# Engineering a nanobody against a halobacterial output domain protein

The target is a halobacterial output domain-containing protein from Halobacteria, and the sequence used may represent just one domain of it.

Target sequence: MGERRTDDRPASARVLDAVAAAEGVRPCEIDARLYDVVDPDALNDLFRDAESRTTLTFPFCGYIVTVHGGGEIELSSVDG

Starting nanobody (VHH, 121 residues): QVQLQESGGGLVQAGGSLRLSCTYSGQITSAYIIGWFRQAPGKERETVATILLANGSTQYADAVKGRFTISRDNAKDTVYLEMNSLKPEDTAVYYCASRSILLPRDAFDNWGQGTQVTVSS

Folding the sequences together gives this model.
Amino acid sequence: MGERRTDDRPASARVLDAVAAAEGVRPCEIDARLYDVVDPDALNDLFRDAESRTTLTFPFCGYIVTVHGGGEIELSSVDG
Amino acid sequence: QVQLQESGGGLVQAGGSLRLSCTYSGQITSAYIIGWFRQAPGKERETVATILLANGSTQYADAVKGRFTISRDNAKDTVYLEMNSLKPEDTAVYYCASRSILLPRDAFDNWGQGTQVTVSS
């Protein structure tokens, strides 16, 4: 498990880990699907040194995913 | 929709410099990448340089590293390509294009008309 504010994992990995945990699967079972909705390299570039107020929101695996500059990944259901 | 217009092309001697401009309009956000591409006669179109509008992060093709600089002026909705130490092999039509980072990789879906750059020896 990574540390939140000091986690060295790139944003794409944090998104995969968060969604995989919510879905009860391993990140490798869904990592290819992330490429269908976002450019993971660009996502990682955007958040490498982003300020806390920076956010990006996109749908993934039935969730609305919000990536925060402070390192948080927020998930909500597409339907609710 | 995003619309893009290139300018600044022309004829220049080898070793010279040229600056291209790409002015964009429409629904463009900080989550967009603007890229410069080029296509020489009989060749496939190739990426020259890209810039992420949010933070100015850049990438360059190996052939142009150290000679070309991509930059942005978000207040003017413009991305520039400064081309120095130009060589005859840089001769091509140069295009700017945009994509959202919320699309599949390499899905540049809005393109300018192109501007000719000709480098004479």

The target site comprises helical residues Y35, D36, V37, A42, D45 and L46, loop residues V38 and D39, and strand residues L56, T57 and F58. It thus mixes hydrophobic side chains with acidic ones. Residues are numbered sequentially along each chain, rather than by an antibody convention, and CDR1, CDR2 and CDR3 are the nanobody's binding loops.

All structures and outcomes here are computed, and none has been checked by experiment. Each variant makes one change to the best design so far and is compared with it. The starting nanobody, which cannot be placed reliably on the target, is the first reference.

1. L102D, in CDR3, reduces predicted binding. A hydrophobic leucine gives way to a short, negatively charged side chain, which would be a poor partner for either the nonpolar or the acidic parts of the site. That explanation is tentative, since neither design has a dependable binding mode to inspect. The starting sequence is retained.

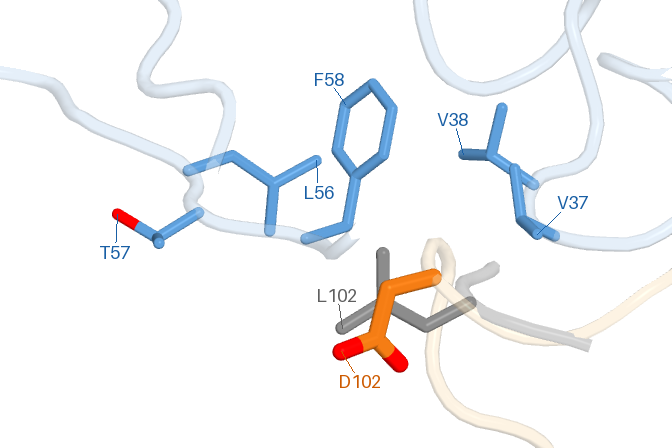
L102D with target V37, V38, L56, T57 and F58; in the close-ups the old side chain is gray, the new one orange and target residues blue. Throughout, dashed lines are the polar contacts of just the one model drawn; the text counts only contacts that most of the models share.

2. A31T, in CDR1, improves predicted binding. The nanobody now takes up a defined position on the target, with T31 against target L56. Threonine adds a methyl group and a hydroxyl to alanine, and may help by extending toward this strand residue or by shaping its own loop. A31T is carried forward.

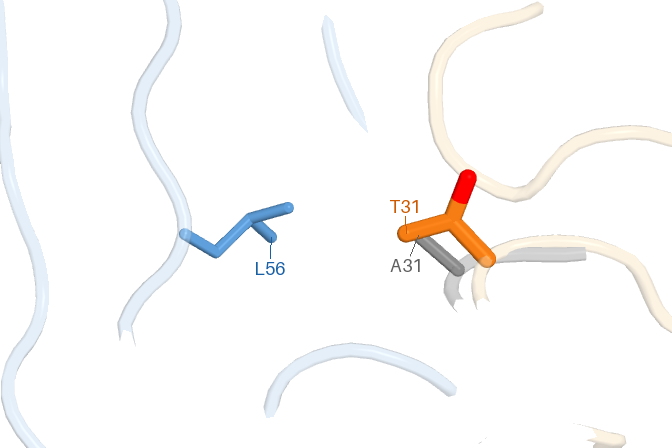
A31T beside target L56.

3. P104L, in CDR3, is predicted to destabilize the complex. The proline makes only glancing contact with target Y35, yet with leucine in its place the binding mode becomes uncertain. Because the proline ring restricts the backbone, it may contribute more by holding CDR3 in shape than through that small contact. P104 stays.

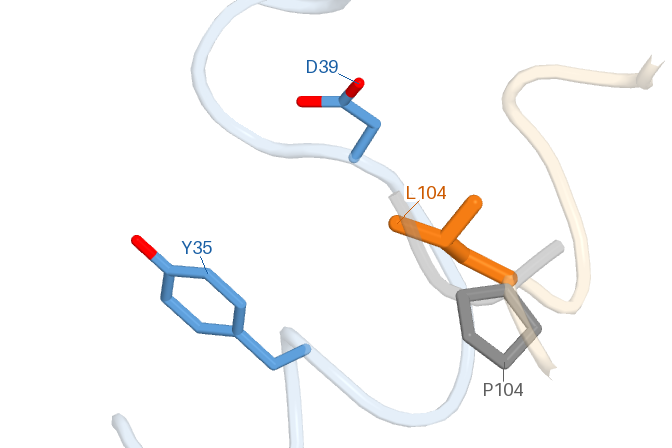
P104L with target Y35 and D39.

4. L52F, in CDR2, is predicted to be beneficial. Leucine rests against target L46, whereas phenylalanine reaches both L46 and A42. The broad, flat ring plausibly covers more of this nonpolar helical surface, where the small alanine leaves room for a large partner. The best design so far is now A31T/L52F.

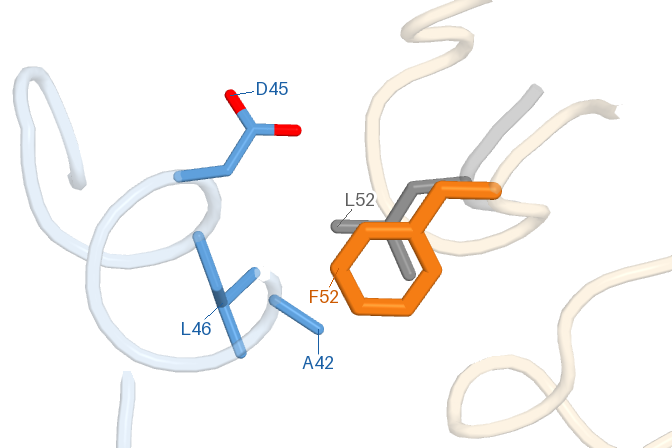
L52F with target A42, D45 and L46.

5. T31S scores far below the best design so far. In that design T31 only grazes target L56, but with serine the nanobody no longer settles into a reliable position. Serine keeps the hydroxyl and lacks the methyl group, so a hydroxyl alone is apparently insufficient. The faint contact does not explain so large an effect, and threonine is kept.

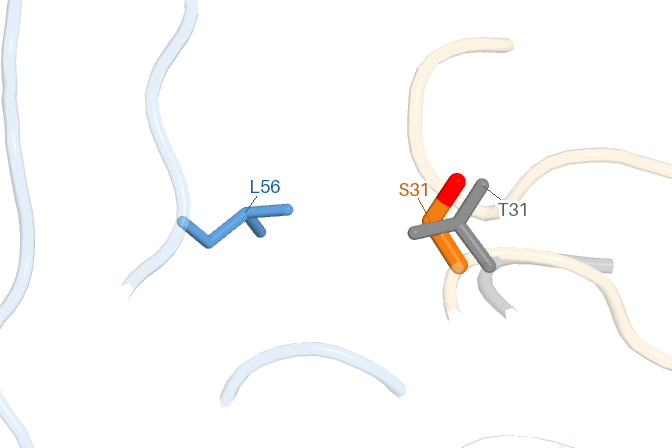
T31S beside target L56.

6. F52M reduces predicted binding. Methionine preserves the contacts with target A42 and L46 and also touches D45, so reaching more residues need not make a better interface. A flexible chain may fit the helix less snugly than a rigid ring, and it offers little to the carboxylate of D45. F52 remains.

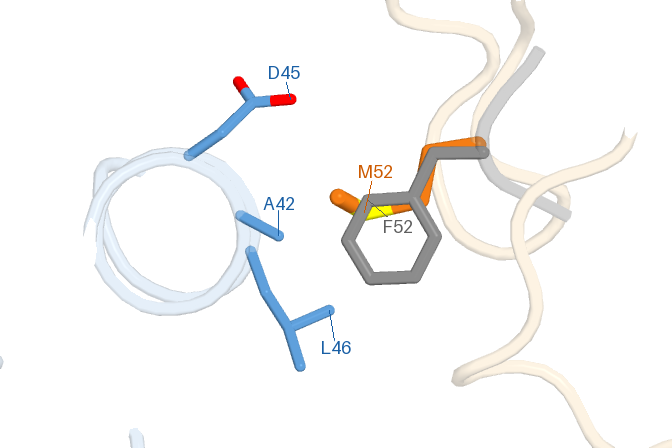
F52M with target A42, D45 and L46.

7. I101Y, in CDR3, is predicted to be strongly deleterious. I101 lies against target A42 and forms a main-chain hydrogen bond with the backbone of target D39, while the tyrosine variant has no well-defined binding mode. Tyrosine has the same backbone groups, but such a bond requires the two chains to approach closely, and a bulky ring may prevent this. The change is discarded.

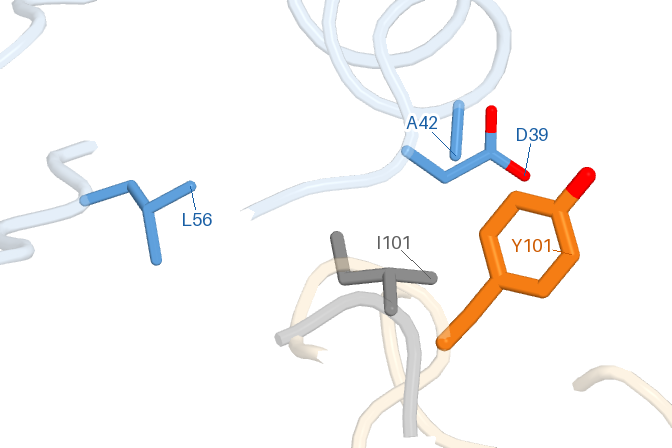
I101Y with target D39, A42 and L56.

8. L102G greatly reduces predicted binding. In the best design so far, L102 sits against target V38 and L56, bridging a loop and a strand. Glycine removes that side chain and makes CDR3 more flexible, and either effect could explain why the complex can no longer be modelled with confidence. Leucine is retained.

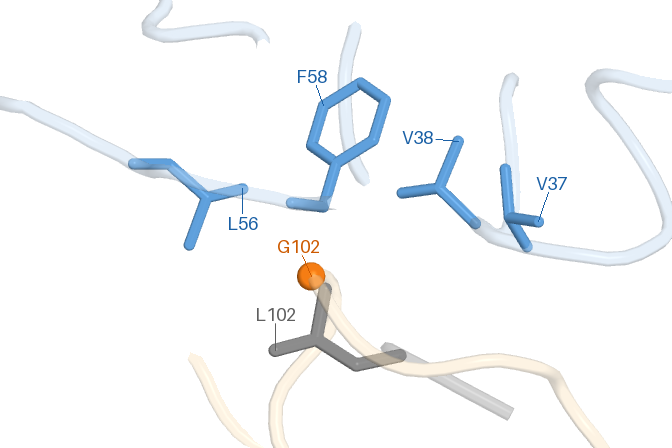
L102G with target V37, V38, L56 and F58.

9. F52I is predicted to destabilize the complex severely. Phenylalanine covers target A42 and L46, but the isoleucine variant finds no reliable placement. Hydrophobicity alone is evidently not enough. Unlike leucine, methionine and phenylalanine, isoleucine branches at the β-carbon, and bulk so near the backbone may suit CDR2 poorly while giving less reach toward the helix. Phenylalanine is kept.

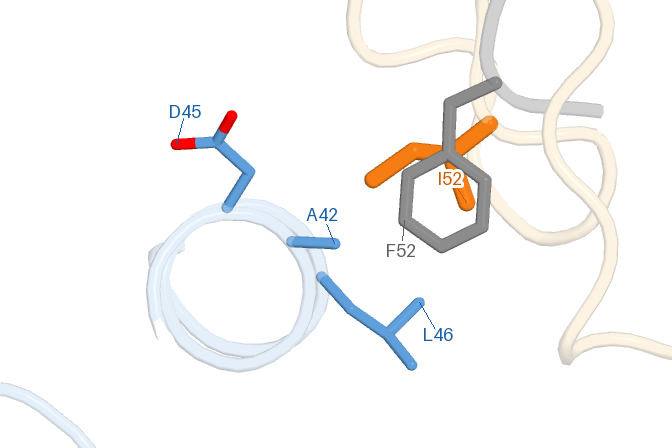
F52I with target A42, D45 and L46.

10. L102F scores above the best design so far. Phenylalanine keeps leucine's contacts with target V38 and L56 and adds target F58, while the neighboring nanobody residue I101 gains a contact with V38. The larger ring appears to fill this hydrophobic patch more completely, which also fits the poor results with aspartate and glycine. Later variants build on A31T/L52F/L102F.

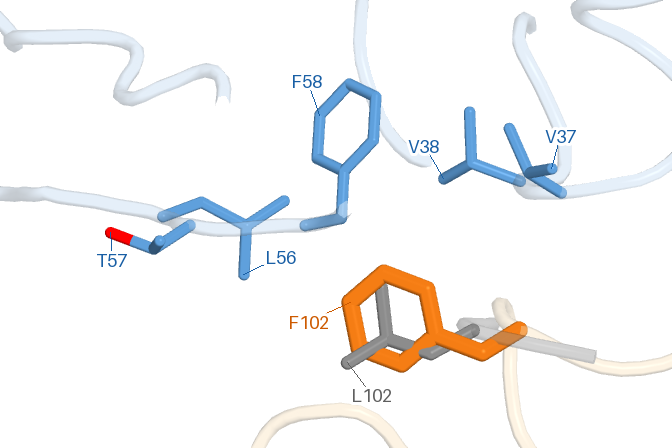
L102F with target V37, V38, L56, T57 and F58.

11. F102W sharply reduces predicted binding. Tryptophan touches the same target residues, V38, L56 and F58, but nanobody I101 loses its contact with V38. The double ring may be too large to seat without displacing the adjacent part of CDR3, which suggests that the patch has a size limit. F102 stays.

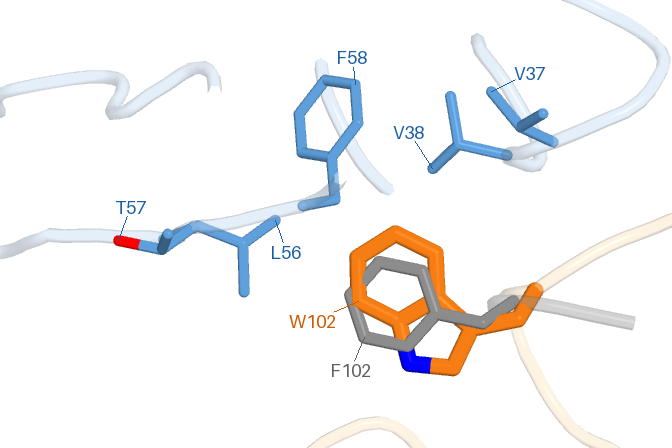
F102W with target V37, V38, L56, T57 and F58.

12. N55D, in CDR2, is predicted to be highly deleterious. N55 hydrogen bonds to both the side chain and the backbone of target D45, whereas the aspartate variant lacks a dependable binding mode. The two residues are almost the same shape, but aspartate has no amide hydrogens to donate and would bring a negative charge up to another one. Both effects probably count against it, and N55 is retained.

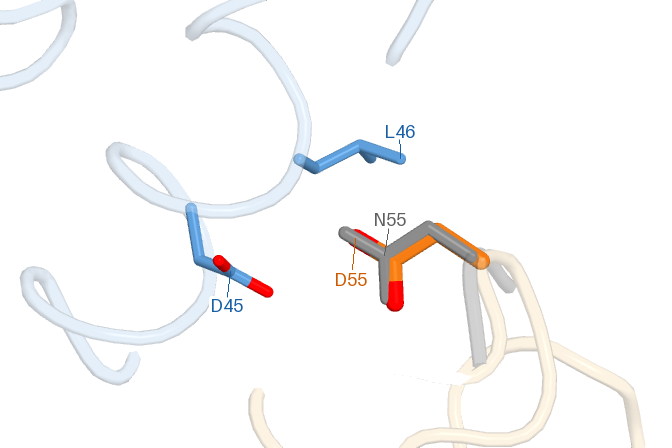
N55D with target D45 and L46, the variant superimposed on the earlier design's pose.

13. T31V scores far below the best design so far. Threonine's contact with target L56 is marginal, and with valine the placement of the whole nanobody becomes uncertain. Valine mimics threonine's shape but has a methyl in place of the hydroxyl. Together with the serine result, this suggests that both the branched shape and the polar group matter, although no hydrogen bond from T31 to the target is seen. The change is dropped.

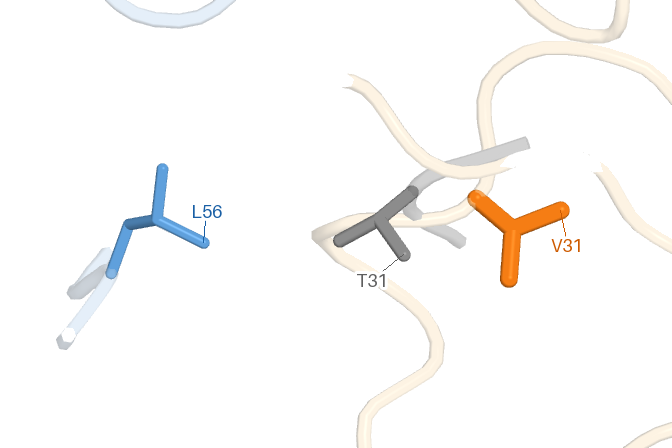
T31V beside target L56.

14. L103R, in CDR3, is predicted to stabilize the complex. Neither leucine nor arginine makes a persistent contact with the target here, and the gains appear elsewhere: nanobody N55 now meets target L46, and nanobody P104 meets target V37 and V38. The effect therefore seems indirect. Arginine may favor a better loop conformation, or its positive charge may complement the acidic target from a distance. The best design so far becomes A31T/L52F/L102F/L103R.

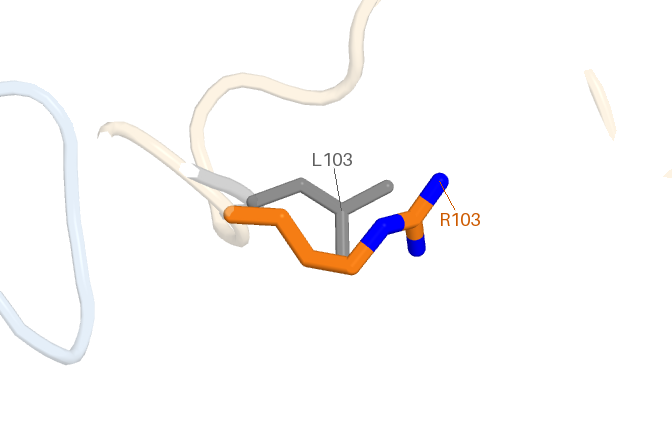
L103R, with no target residue near enough to be drawn.

15. N55F greatly reduces predicted binding. At this stage N55 hydrogen bonds to target D45 and lies against target L46, and replacing it leaves no clearly defined complex. A phenyl ring might suit the leucine, but it is much bulkier and cannot donate a hydrogen bond to the aspartate. As with N55D, the loss of the donor is a likely cause. Asparagine stays.

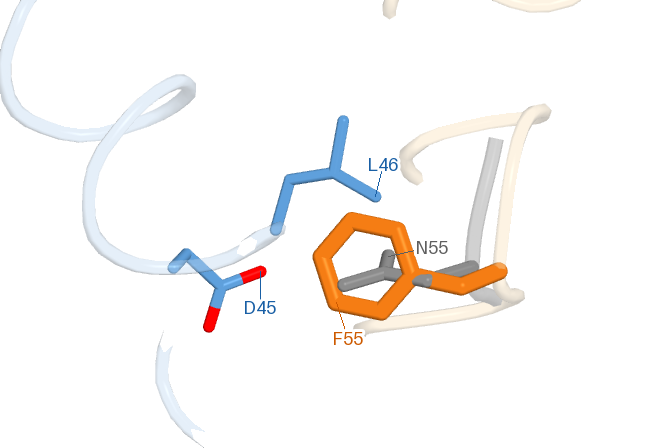
N55F with target D45 and L46, the variant superimposed on the earlier design's pose.

16. T31N is predicted to destabilize the complex markedly. Asparagine brushes target L56 just as threonine does, so the contacts do not account for the difference. Alanine, serine, valine and asparagine all fare worse than threonine, perhaps because its combination of β-branching and a hydroxyl supports the local structure of CDR1. T31 is retained.

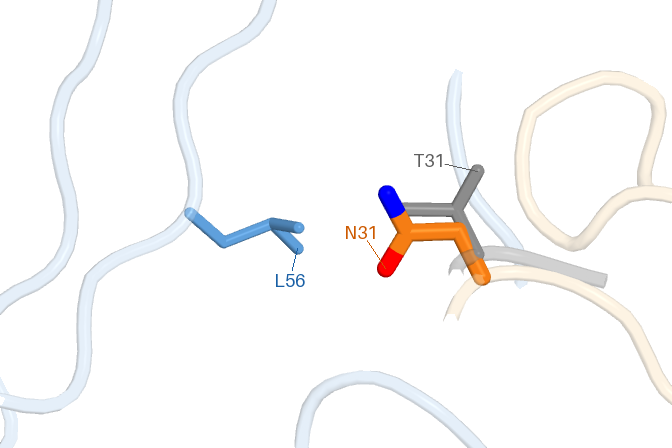
T31N beside target L56.

17. S57L, in CDR2, scores far below the best design so far. Serine hydrogen bonds to target D45, whereas leucine merely presses against it, and nanobody N55 loses its own hydrogen bond to D45 as well. A nonpolar group beside a carboxylate stripped of these partners is a likely source of the penalty. Serine is kept.

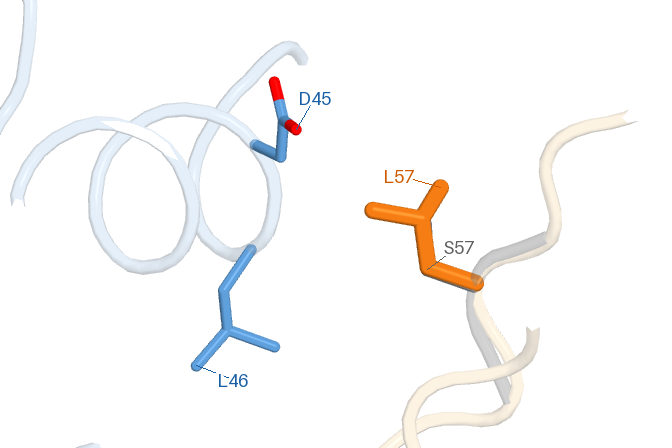
S57L with target D45 and L46, the previous nanobody superimposed on the variant's pose.

18. I101R is predicted to be strongly deleterious. Isoleucine fits against target V38 and A42 while its backbone hydrogen bonds to that of target D39, and the arginine variant cannot be positioned reliably. Although acidic target residues lie nearby, the side chain's immediate partners are nonpolar. Like tyrosine, arginine is probably too long and too polar for this space, so I101 remains.

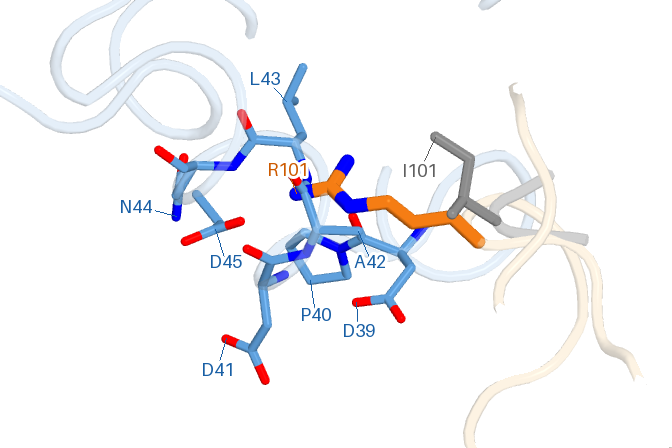
I101R with target residues D39 through D45, the variant superimposed on the earlier design's pose.

The best design overall is A31T/L52F/L102F/L103R. Its predicted binding is greatly improved over the starting nanobody, and its interface is modelled with confidence.

Final sequence: QVQLQESGGGLVQAGGSLRLSCTYSGQITSTYIIGWFRQAPGKERETVATIFLANGSTQYADAVKGRFTISRDNAKDTVYLEMNSLKPEDTAVYYCASRSIFRPRDAFDNWGQGTQVTVSS

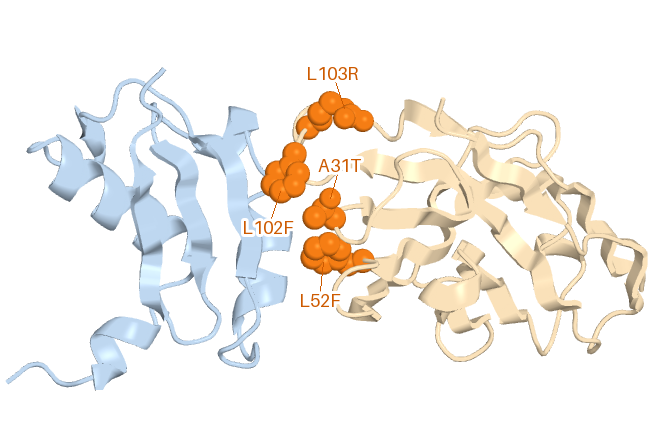
The final complex, with the target pale blue, the nanobody pale orange and the side chains that differ from the start as orange spheres.

For this target, the predictions favor closely fitted hydrophobic side chains flanked by polar partners for its aspartates. In CDR3, position 102 does best with phenylalanine, spanning target V38, L56 and F58. Position 101 favors the compact, nonpolar isoleucine, which meets target V38 and A42 and pairs its backbone with that of D39. Proline is preferred to leucine at 104, where it lies along target residues Y35 through D39. Nanobody R99 forms a salt bridge with target D39, and nanobody R105 rests against target Y35, though neither arginine is tested by substitution.

In CDR2, the predictions favor phenylalanine at 52, which in the final model contacts target A42, and the small hydrogen-bond donors N55 and S57 facing target D45, with N55 also touching target L46. Threonine at 31 and arginine at 103 are favored despite little or no direct contact.

The changes predicted to be deleterious show what to avoid: acidic or bulky nonpolar side chains at the positions that hydrogen bond to target D45, long or bulky polar ones at 101, and charged, missing or oversized ones at 102. Even conservative replacements of F52 or T31 reduce predicted binding.